# Fitting a helical minibinder to a gamma-glutamylcyclotransferase family protein

The target, a gamma-glutamylcyclotransferase family protein from Parasitiformes: MSLISRAMHRIFVYGTLKSGEPNAHLMVDSTLGKATFVGKAETVRKFPLLIASRFNVPYLLYKPGTGHRIIGEVYDVDDKLLQFLDEFENHPNYYLRQQEDVEFELDKRIEKAWVYMMMNFRDELLQKSLMANYSSKGPHGLQYVESEDTDRVEDLYT

The starting minibinder, 73 residues long: MEGLSLEEQAEVLTAIRKALKKGKKILQKMAKTADEEEREAYYQLVAIFQSRMTSIEAMAIDVELDLEKEAAQ

Predicted complex (target, then binder):
Amino acid sequence: MSLISRAMHRIFVYGTLKSGEPNAHLMVDSTLGKATFVGKAETVRKFPLLIASRFNVPYLLYKPGTGHRIIGEVYDVDDKLLQFLDEFENHPNYYLRQQEDVEFELDKRIEKAWVYMMMNFRDELLQKSLMANYSSKGPHGLQYVESEDTDRVEDLYT
Amino acid sequence: MEGLSLEEQAEVLTAIRKALKKGKKILQKMAKTADEEEREAYYQLVAIFQSRMTSIEAMAIDVELDLEKEAAQ
Repeated sequence: MSLISRAMHRIFVYGTLKSGEPNAHLMVDSTLGKATFVGKAETVRKFPLLIASRFNVPYLLYKPGTGHRIIGEVYDVDDKLLQFLDEFENHPNYYLRQQEDVEFELDKRIEKAWVYMMMNFRDELLQKSLMANYSSKGPHGLQYVESEDTDRVEDLYT
Repeated sequence: MEGLSLEEQAEVLTAIRKALKKGKKILQKMAKTADEEEREAYYQLVAIFQSRMTSIEAMAIDVELDLEKEAAQ
């Protein structure tokens, strides 16, 4: 391990941590650690990305070759923020970080990045609508609501 | 969740997640006005609440898939 590796880890985010999504603020709060935005990217391999339940939460399934190349964002994060993200994602119990090749939008450079994926899942999930890009306000018709008093949009549409 | 119908299981999981999400949002609001030491502590609690929400969501996936199978019969 180098001193630079001690400082930074490359993370690909595709869900609620992306810019403009409900949890994006966690990537920029210095009390949680250091993060540097590297760029927009997409996975080189295809994976299933889907909404699996009434909660409008994206799930990325480890099944290479099925679905789409996944659109997301790459950050370099320090050890402190990585530990926070592992807890936040409930790693390794439900999501497991995997090294995957990602292709940056601007220069088409390919780099390895950590990606949180669901490794064990029922095959029935593959029958859900698969998407390339998650948005909490996207065409899937559900909203990820960060309400202060009323946040029952999910309940109303289920 | 022994003794509950699939619909009742979904209702219980939804209620639990709702409570966790509300607690998480309160903690996030407290973090916004806190000094740095308090803010870090509030965000560690946010991560714990989110981790529990992930567990509930995983259970709900299974219940909802089973409900879909019953509806298709």

The binder's second helix covers most of the site. It runs from the target's Leu26 and Leu32, past Phe88 and Tyr94, to a charged patch around Arg122. The first helix lies alongside, touching the target's Phe55, Asn23 and His25.

Each mutant is made from the best design so far and compared with it. All structures and binding effects here come from computation, not experiment.

## The aromatic center

Would you expect T14K+A47I to help the binder engage the target?

Prediction: No, engagement seems unaffected. The binder's Lys14 keeps the threonine's contact with target Phe55 and adds a salt bridge to Glu148. Ile47 touches target Phe84 and Glu87 as alanine does, but loses Phe88. Other contacts also go, including binder Arg39's salt bridge to target Asp29, so gains and losses may cancel. Neither replacement is kept.

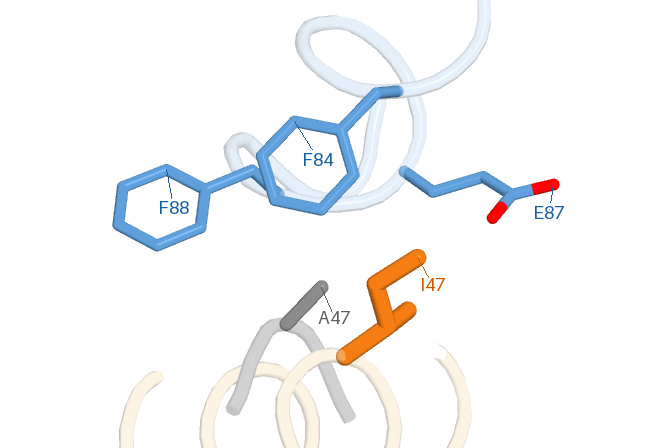
A47I, with the old side chain in gray, the new one in orange and target Phe84, Glu87 and Phe88 in blue. In every panel, a dashed line is a polar contact in that particular model; the description keeps to bonds found in a majority of the models.

Would A58F strengthen the binder's grip?

Prediction: Yes, it should strengthen binding. On the second helix, Ala58 reaches only target Tyr94, whereas phenylalanine also meets Tyr59, Tyr95 and Met118. Tyrosine rings and methionine are good partners for an aromatic side chain, and the ring probably fills space that a methyl group leaves empty. A58F is carried forward.

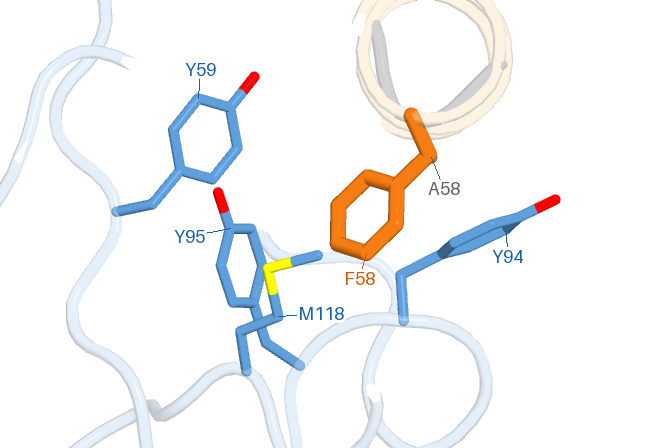
A58F among target Tyr59, Tyr94, Tyr95 and Met118.

## The ends of the second helix

Is D62E at least as good as the best design so far?

Prediction: Yes, it matches it. Either acid forms a salt bridge with target Arg122, although the mutant loses the hydrogen bond from its backbone to that residue. The charge pairing seems to tolerate a longer side chain. A tie is not adopted, so Asp62 stays.

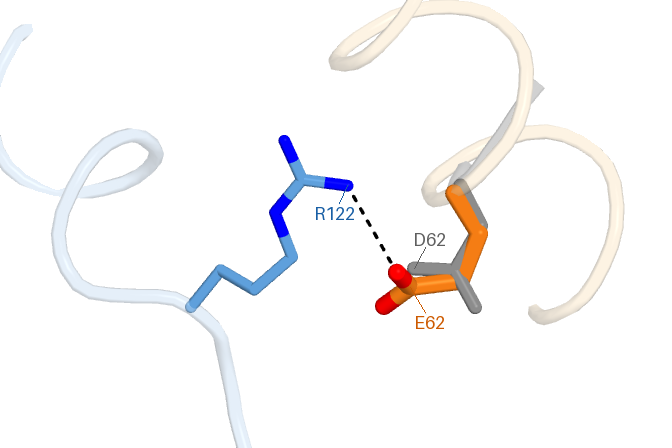
D62E beside target Arg122.

Which word fits the binding of R39S: stronger or weaker?

Prediction: Neither; about equal. In the best design so far, Arg39 rests against target Thr31, which the short serine only grazes. This peripheral contact appears to contribute little, and the replacement is set aside.

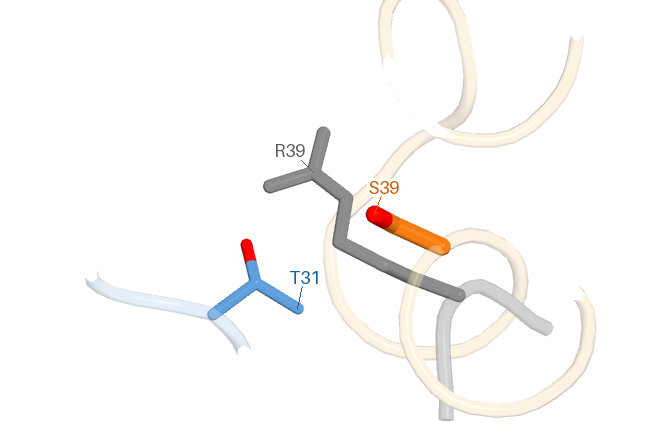
R39S beside target Thr31.

Should A71D help the binder engage?

Prediction: No, engagement looks unchanged. Position 71 lies near the binder's C terminus, where neither alanine nor aspartate makes lasting contact with the target. The new charge has no apparent partner, and Ala71 stays.

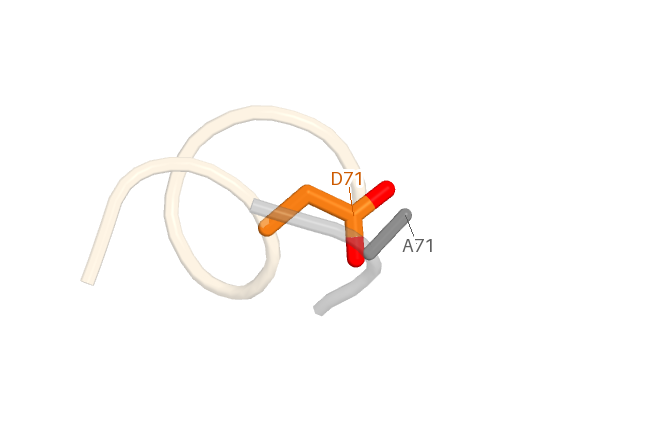
A71D, with no target residue close enough to be drawn.

## Around the target's Asn90 and Tyr94

Would F58W tighten the grip?

Prediction: No, modelled binding stays roughly where it was. Tryptophan keeps target Tyr59, Tyr94 and Met118, and trades Tyr95 for Phe121 and Leu125. The pocket seems to accept either aromatic side chain without rewarding extra size, so Phe58 remains.

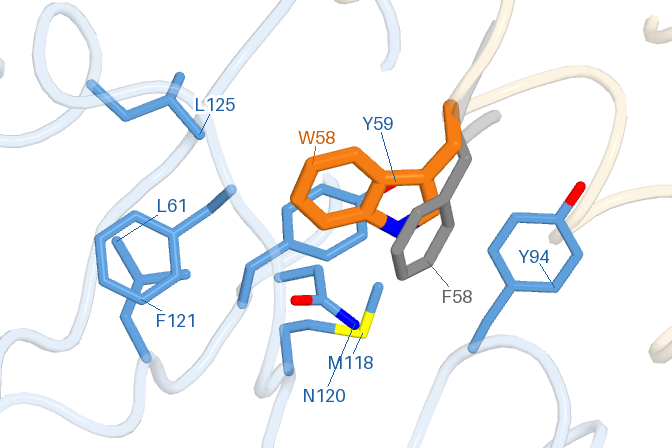
F58W with target residues including Tyr59, Tyr94, Met118, Phe121 and Leu125.

Does T54R clear the bar set by the best design so far?

Prediction: Yes, it draws level. The binder's Thr54 lies against target Asn90, Tyr94 and Tyr95. Arginine gives up Tyr94 and forms a salt bridge with target Glu89. Pairing charges means stripping water from both, which may be why the bridge brings no net gain. The replacement is not kept.

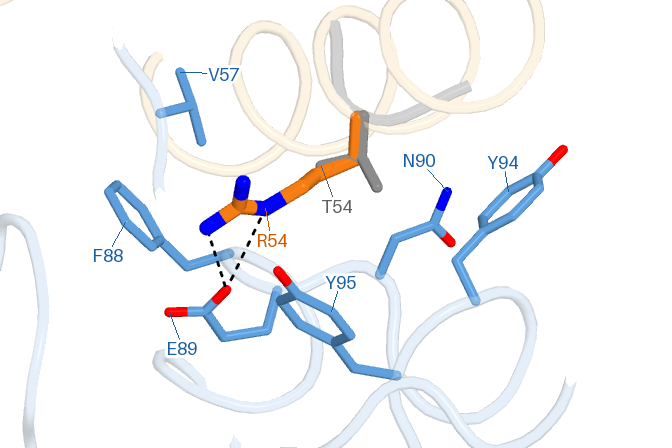
T54R near target Glu89, Asn90, Tyr94 and Tyr95.

Stronger or weaker: how does S51N+D66Q bind?

Prediction: Weaker. Asn51 keeps serine's contacts with target Asn90 and adds hydrogen bonds to that residue and to the backbone of Glu87. Farther along the helix, neutral Gln66 loses the aspartate's salt bridge to target Arg122, and binder Asp62 loses its backbone hydrogen bond to the same arginine. The missing charge is a plausible cause, but neither replacement is tested alone. Both are dropped.

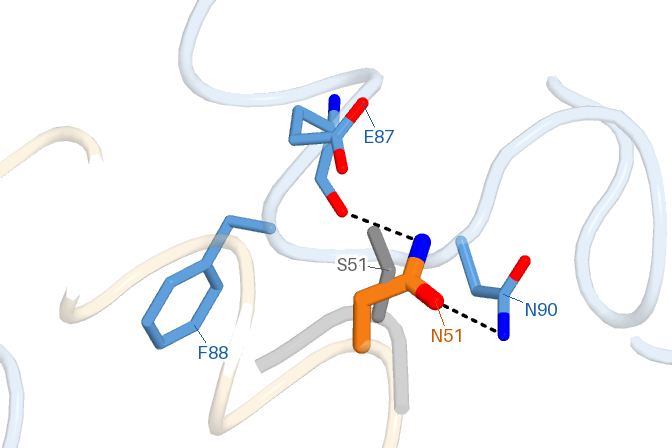
S51N beside target Glu87, Phe88 and Asn90.

## Along the first helix

Would you expect T14Q to improve engagement?

Prediction: No, it seems to make little difference. Glutamine preserves threonine's contact with target Phe55 and adds hydrogen bonds to the target's Arg54 and Tyr157. As with lysine here, the new polar contacts may simply replace interactions with water. Thr14 stays.

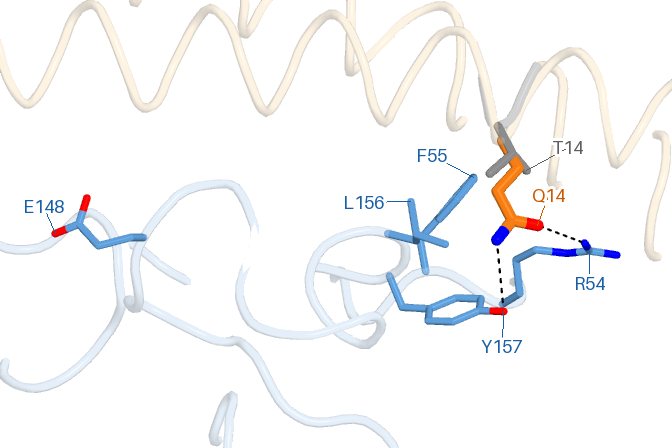
T14Q near target Arg54, Phe55 and Tyr157.

Would K24R give a firmer hold?

Prediction: No, the expected hold is much the same. Lysine and arginine each only brush target Asn23, so the swap preserves the charge without finding a new partner. Binder Arg17 gains hydrogen bonds to the target's backbone at Leu156 and Thr158, to no evident benefit. Lys24 stays.

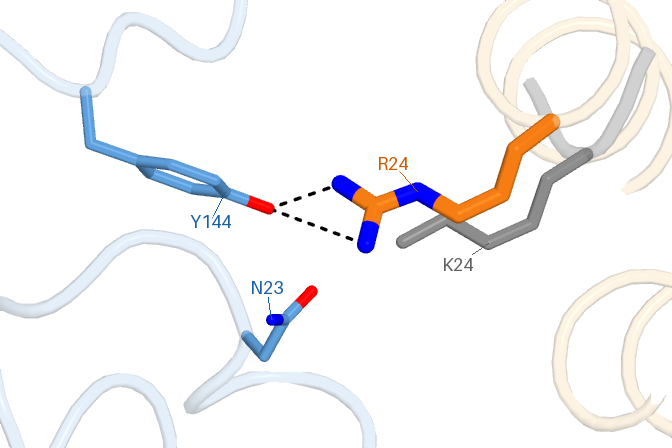
K24R near target Asn23 and Tyr144.

Does Q28E measure up to the best design so far?

Prediction: Yes, and surpasses it. Glutamine and glutamate both hydrogen-bond to target His25, and binder Lys24 regains a hydrogen bond to target Asn23 seen in the starting design. A carboxylate may be the better partner for histidine, especially if the ring carries some positive charge, though the contacts alone do not settle this. Q28E is carried forward with A58F.

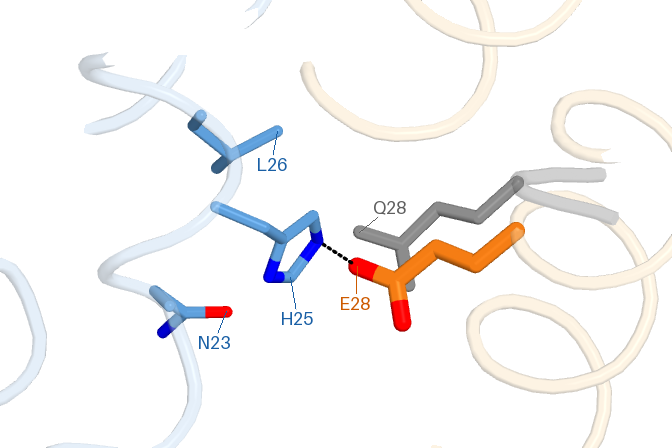
Q28E beside target Asn23, His25 and Leu26.

## The flanks at the target's Arg122 and Phe55

With Glu28 in place, is the binding of D62E stronger or weaker?

Prediction: Neither; about equal again. Glutamate preserves the salt bridge to target Arg122 and loses the backbone hydrogen bond, just as before. The repeat suggests that either acid serves here, and Asp62 stays.

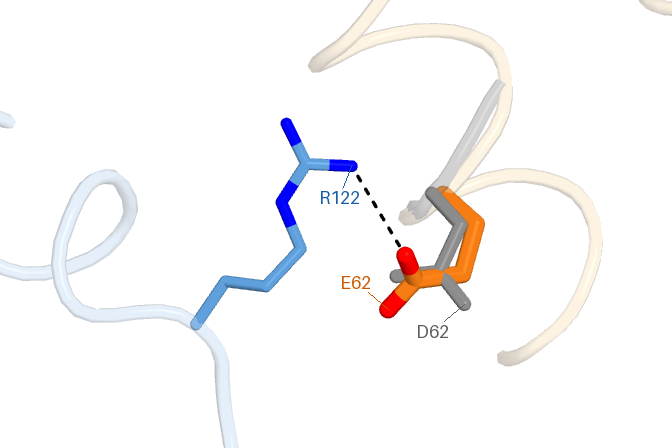
D62E next to target Arg122.

Should R17H help the binder engage its target?

Prediction: No, it should hinder engagement. Both side chains touch target Phe55 from the first helix, but in the mutant binder Thr14 loses contact with that ring while binder Glu57 gains it. A short, rigid histidine may fit this corner less well than a long, flexible arginine. Arg17 is retained.

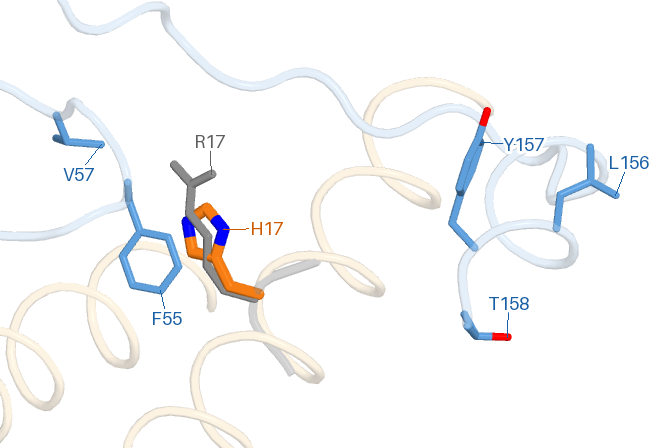
R17H near target Phe55, Val57, Leu156, Tyr157 and Thr158.

## Across both helices

Would K21Y+S51Q strengthen the grip?

Prediction: No, computed binding stays about level. Neither lysine nor tyrosine at binder position 21 settles against the target. Gln51 still touches target Asn90, but exchanges serine's hydrogen bonds there for one to the backbone of Glu87. Binder Ala47 also loses target Phe84 and Phe88. The contacts shift without an apparent net gain, and neither replacement is kept.

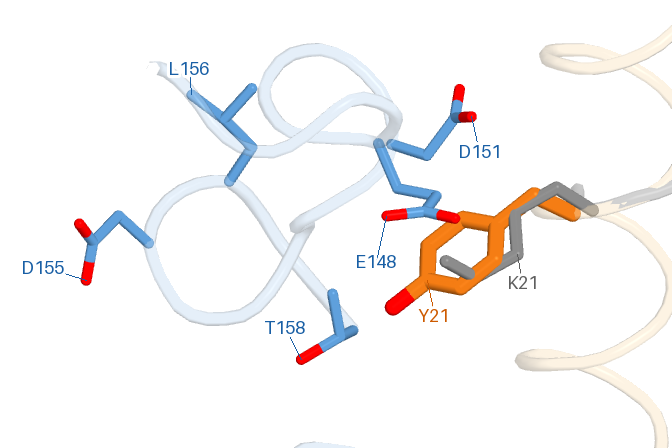
K21Y near target Glu148, Asp151, Asp155, Leu156 and Thr158.

Is K18G at least a match for the best design so far?

Prediction: Yes, the two are about even. On the first helix, Lys18 has no consistent target partner, and glycine makes only glancing contact with target Leu156. Glycine tends to destabilize helices, but no penalty shows here. Lys18 stays.

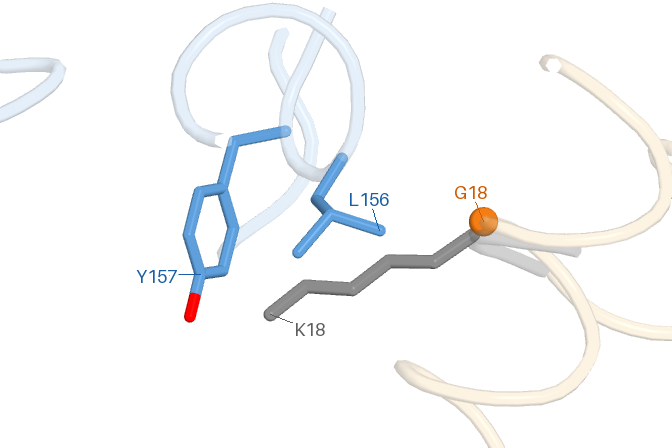
K18G near target Leu156 and Tyr157.

Which describes the binding of L65M: stronger or weaker?

Prediction: Weaker. Late in the second helix, both side chains lie against target Arg122, Glu124 and Leu125. Binder Asp62 loses its backbone hydrogen bond to Arg122, but D62E loses that too at no cost, so the contacts do not explain the drop. Branched leucine may simply fit more snugly than flexible methionine. Leu65 is retained.

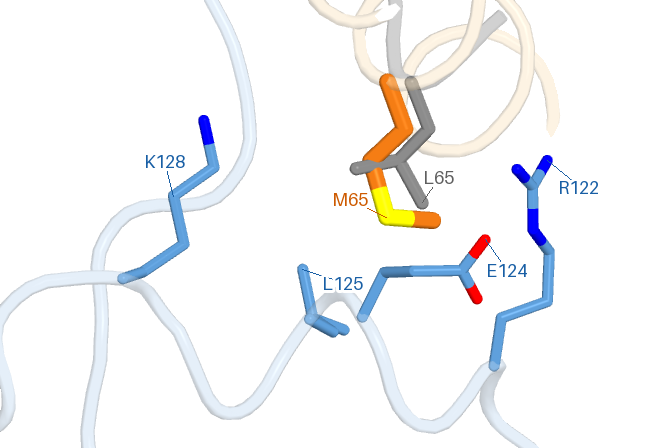
L65M among target Arg122, Glu124, Leu125 and Lys128.

Would you expect T54I+S55A to help engagement?

Prediction: Yes, it should help. In the middle of the second helix, Ile54 keeps threonine's contacts with target Asn90, Tyr94 and Tyr95 and also reaches Glu89. Ala55 stays against target Tyr94 without serine's hydrogen bond. Shedding hydroxyl groups may make this surface easier to bury against the tyrosines, and alanine favors a helix more than serine does. Neither replacement can be credited alone, and both are carried forward.

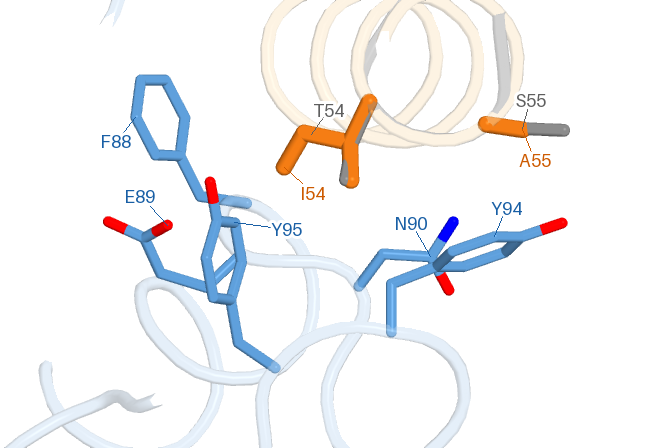
T54I+S55A beside target Phe88, Glu89, Asn90, Tyr94 and Tyr95.

## The whole interface

The best design overall carries Q28E+T54I+S55A+A58F. It is predicted to be far better than the start, and its interface is modelled with confidence.

Its sequence: MEGLSLEEQAEVLTAIRKALKKGKKILEKMAKTADEEEREAYYQLVAIFQSRMIAIEFMAIDVELDLEKEAAQ

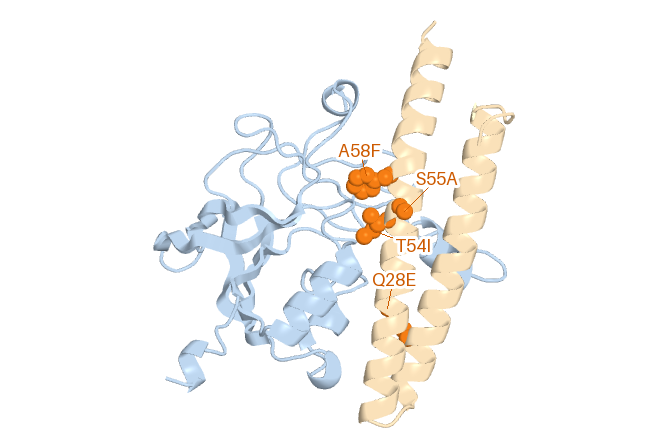
The final complex, with the target in pale blue, the binder in pale orange and the side chains changed from the start as orange spheres.

What does this target want from a binder? At the center, the predictions favor a nonpolar surface. Binder position 58 calls for an aromatic side chain, phenylalanine or tryptophan, against the target's Tyr59, Tyr94 and Met118. Beside it, Ile54 and Ala55 together are preferred to threonine and serine.

Around that center, the predictions favor glutamate at binder position 28 facing target His25, arginine over histidine at 17 against target Phe55, and leucine over methionine at 65 against target Leu125. Near target Arg122, either acid suits position 62, and Asp66 looks worth keeping, although its replacement is only tested in a pair. The binder's Tyr43 and Ile61 also cover nonpolar target patches, and its Glu40, Glu64 and Glu68 pair with the target's Lys80, Arg54 and Lys128, but no mutant tests their importance.

The predictions argue against R17H, L65M and the combination S51N+D66Q. They also give little reason to add polar contacts at binder position 14 or to alter loosely engaged positions such as 18 and 71. They favor filling the aromatic center while preserving the fit and charge pairing around it.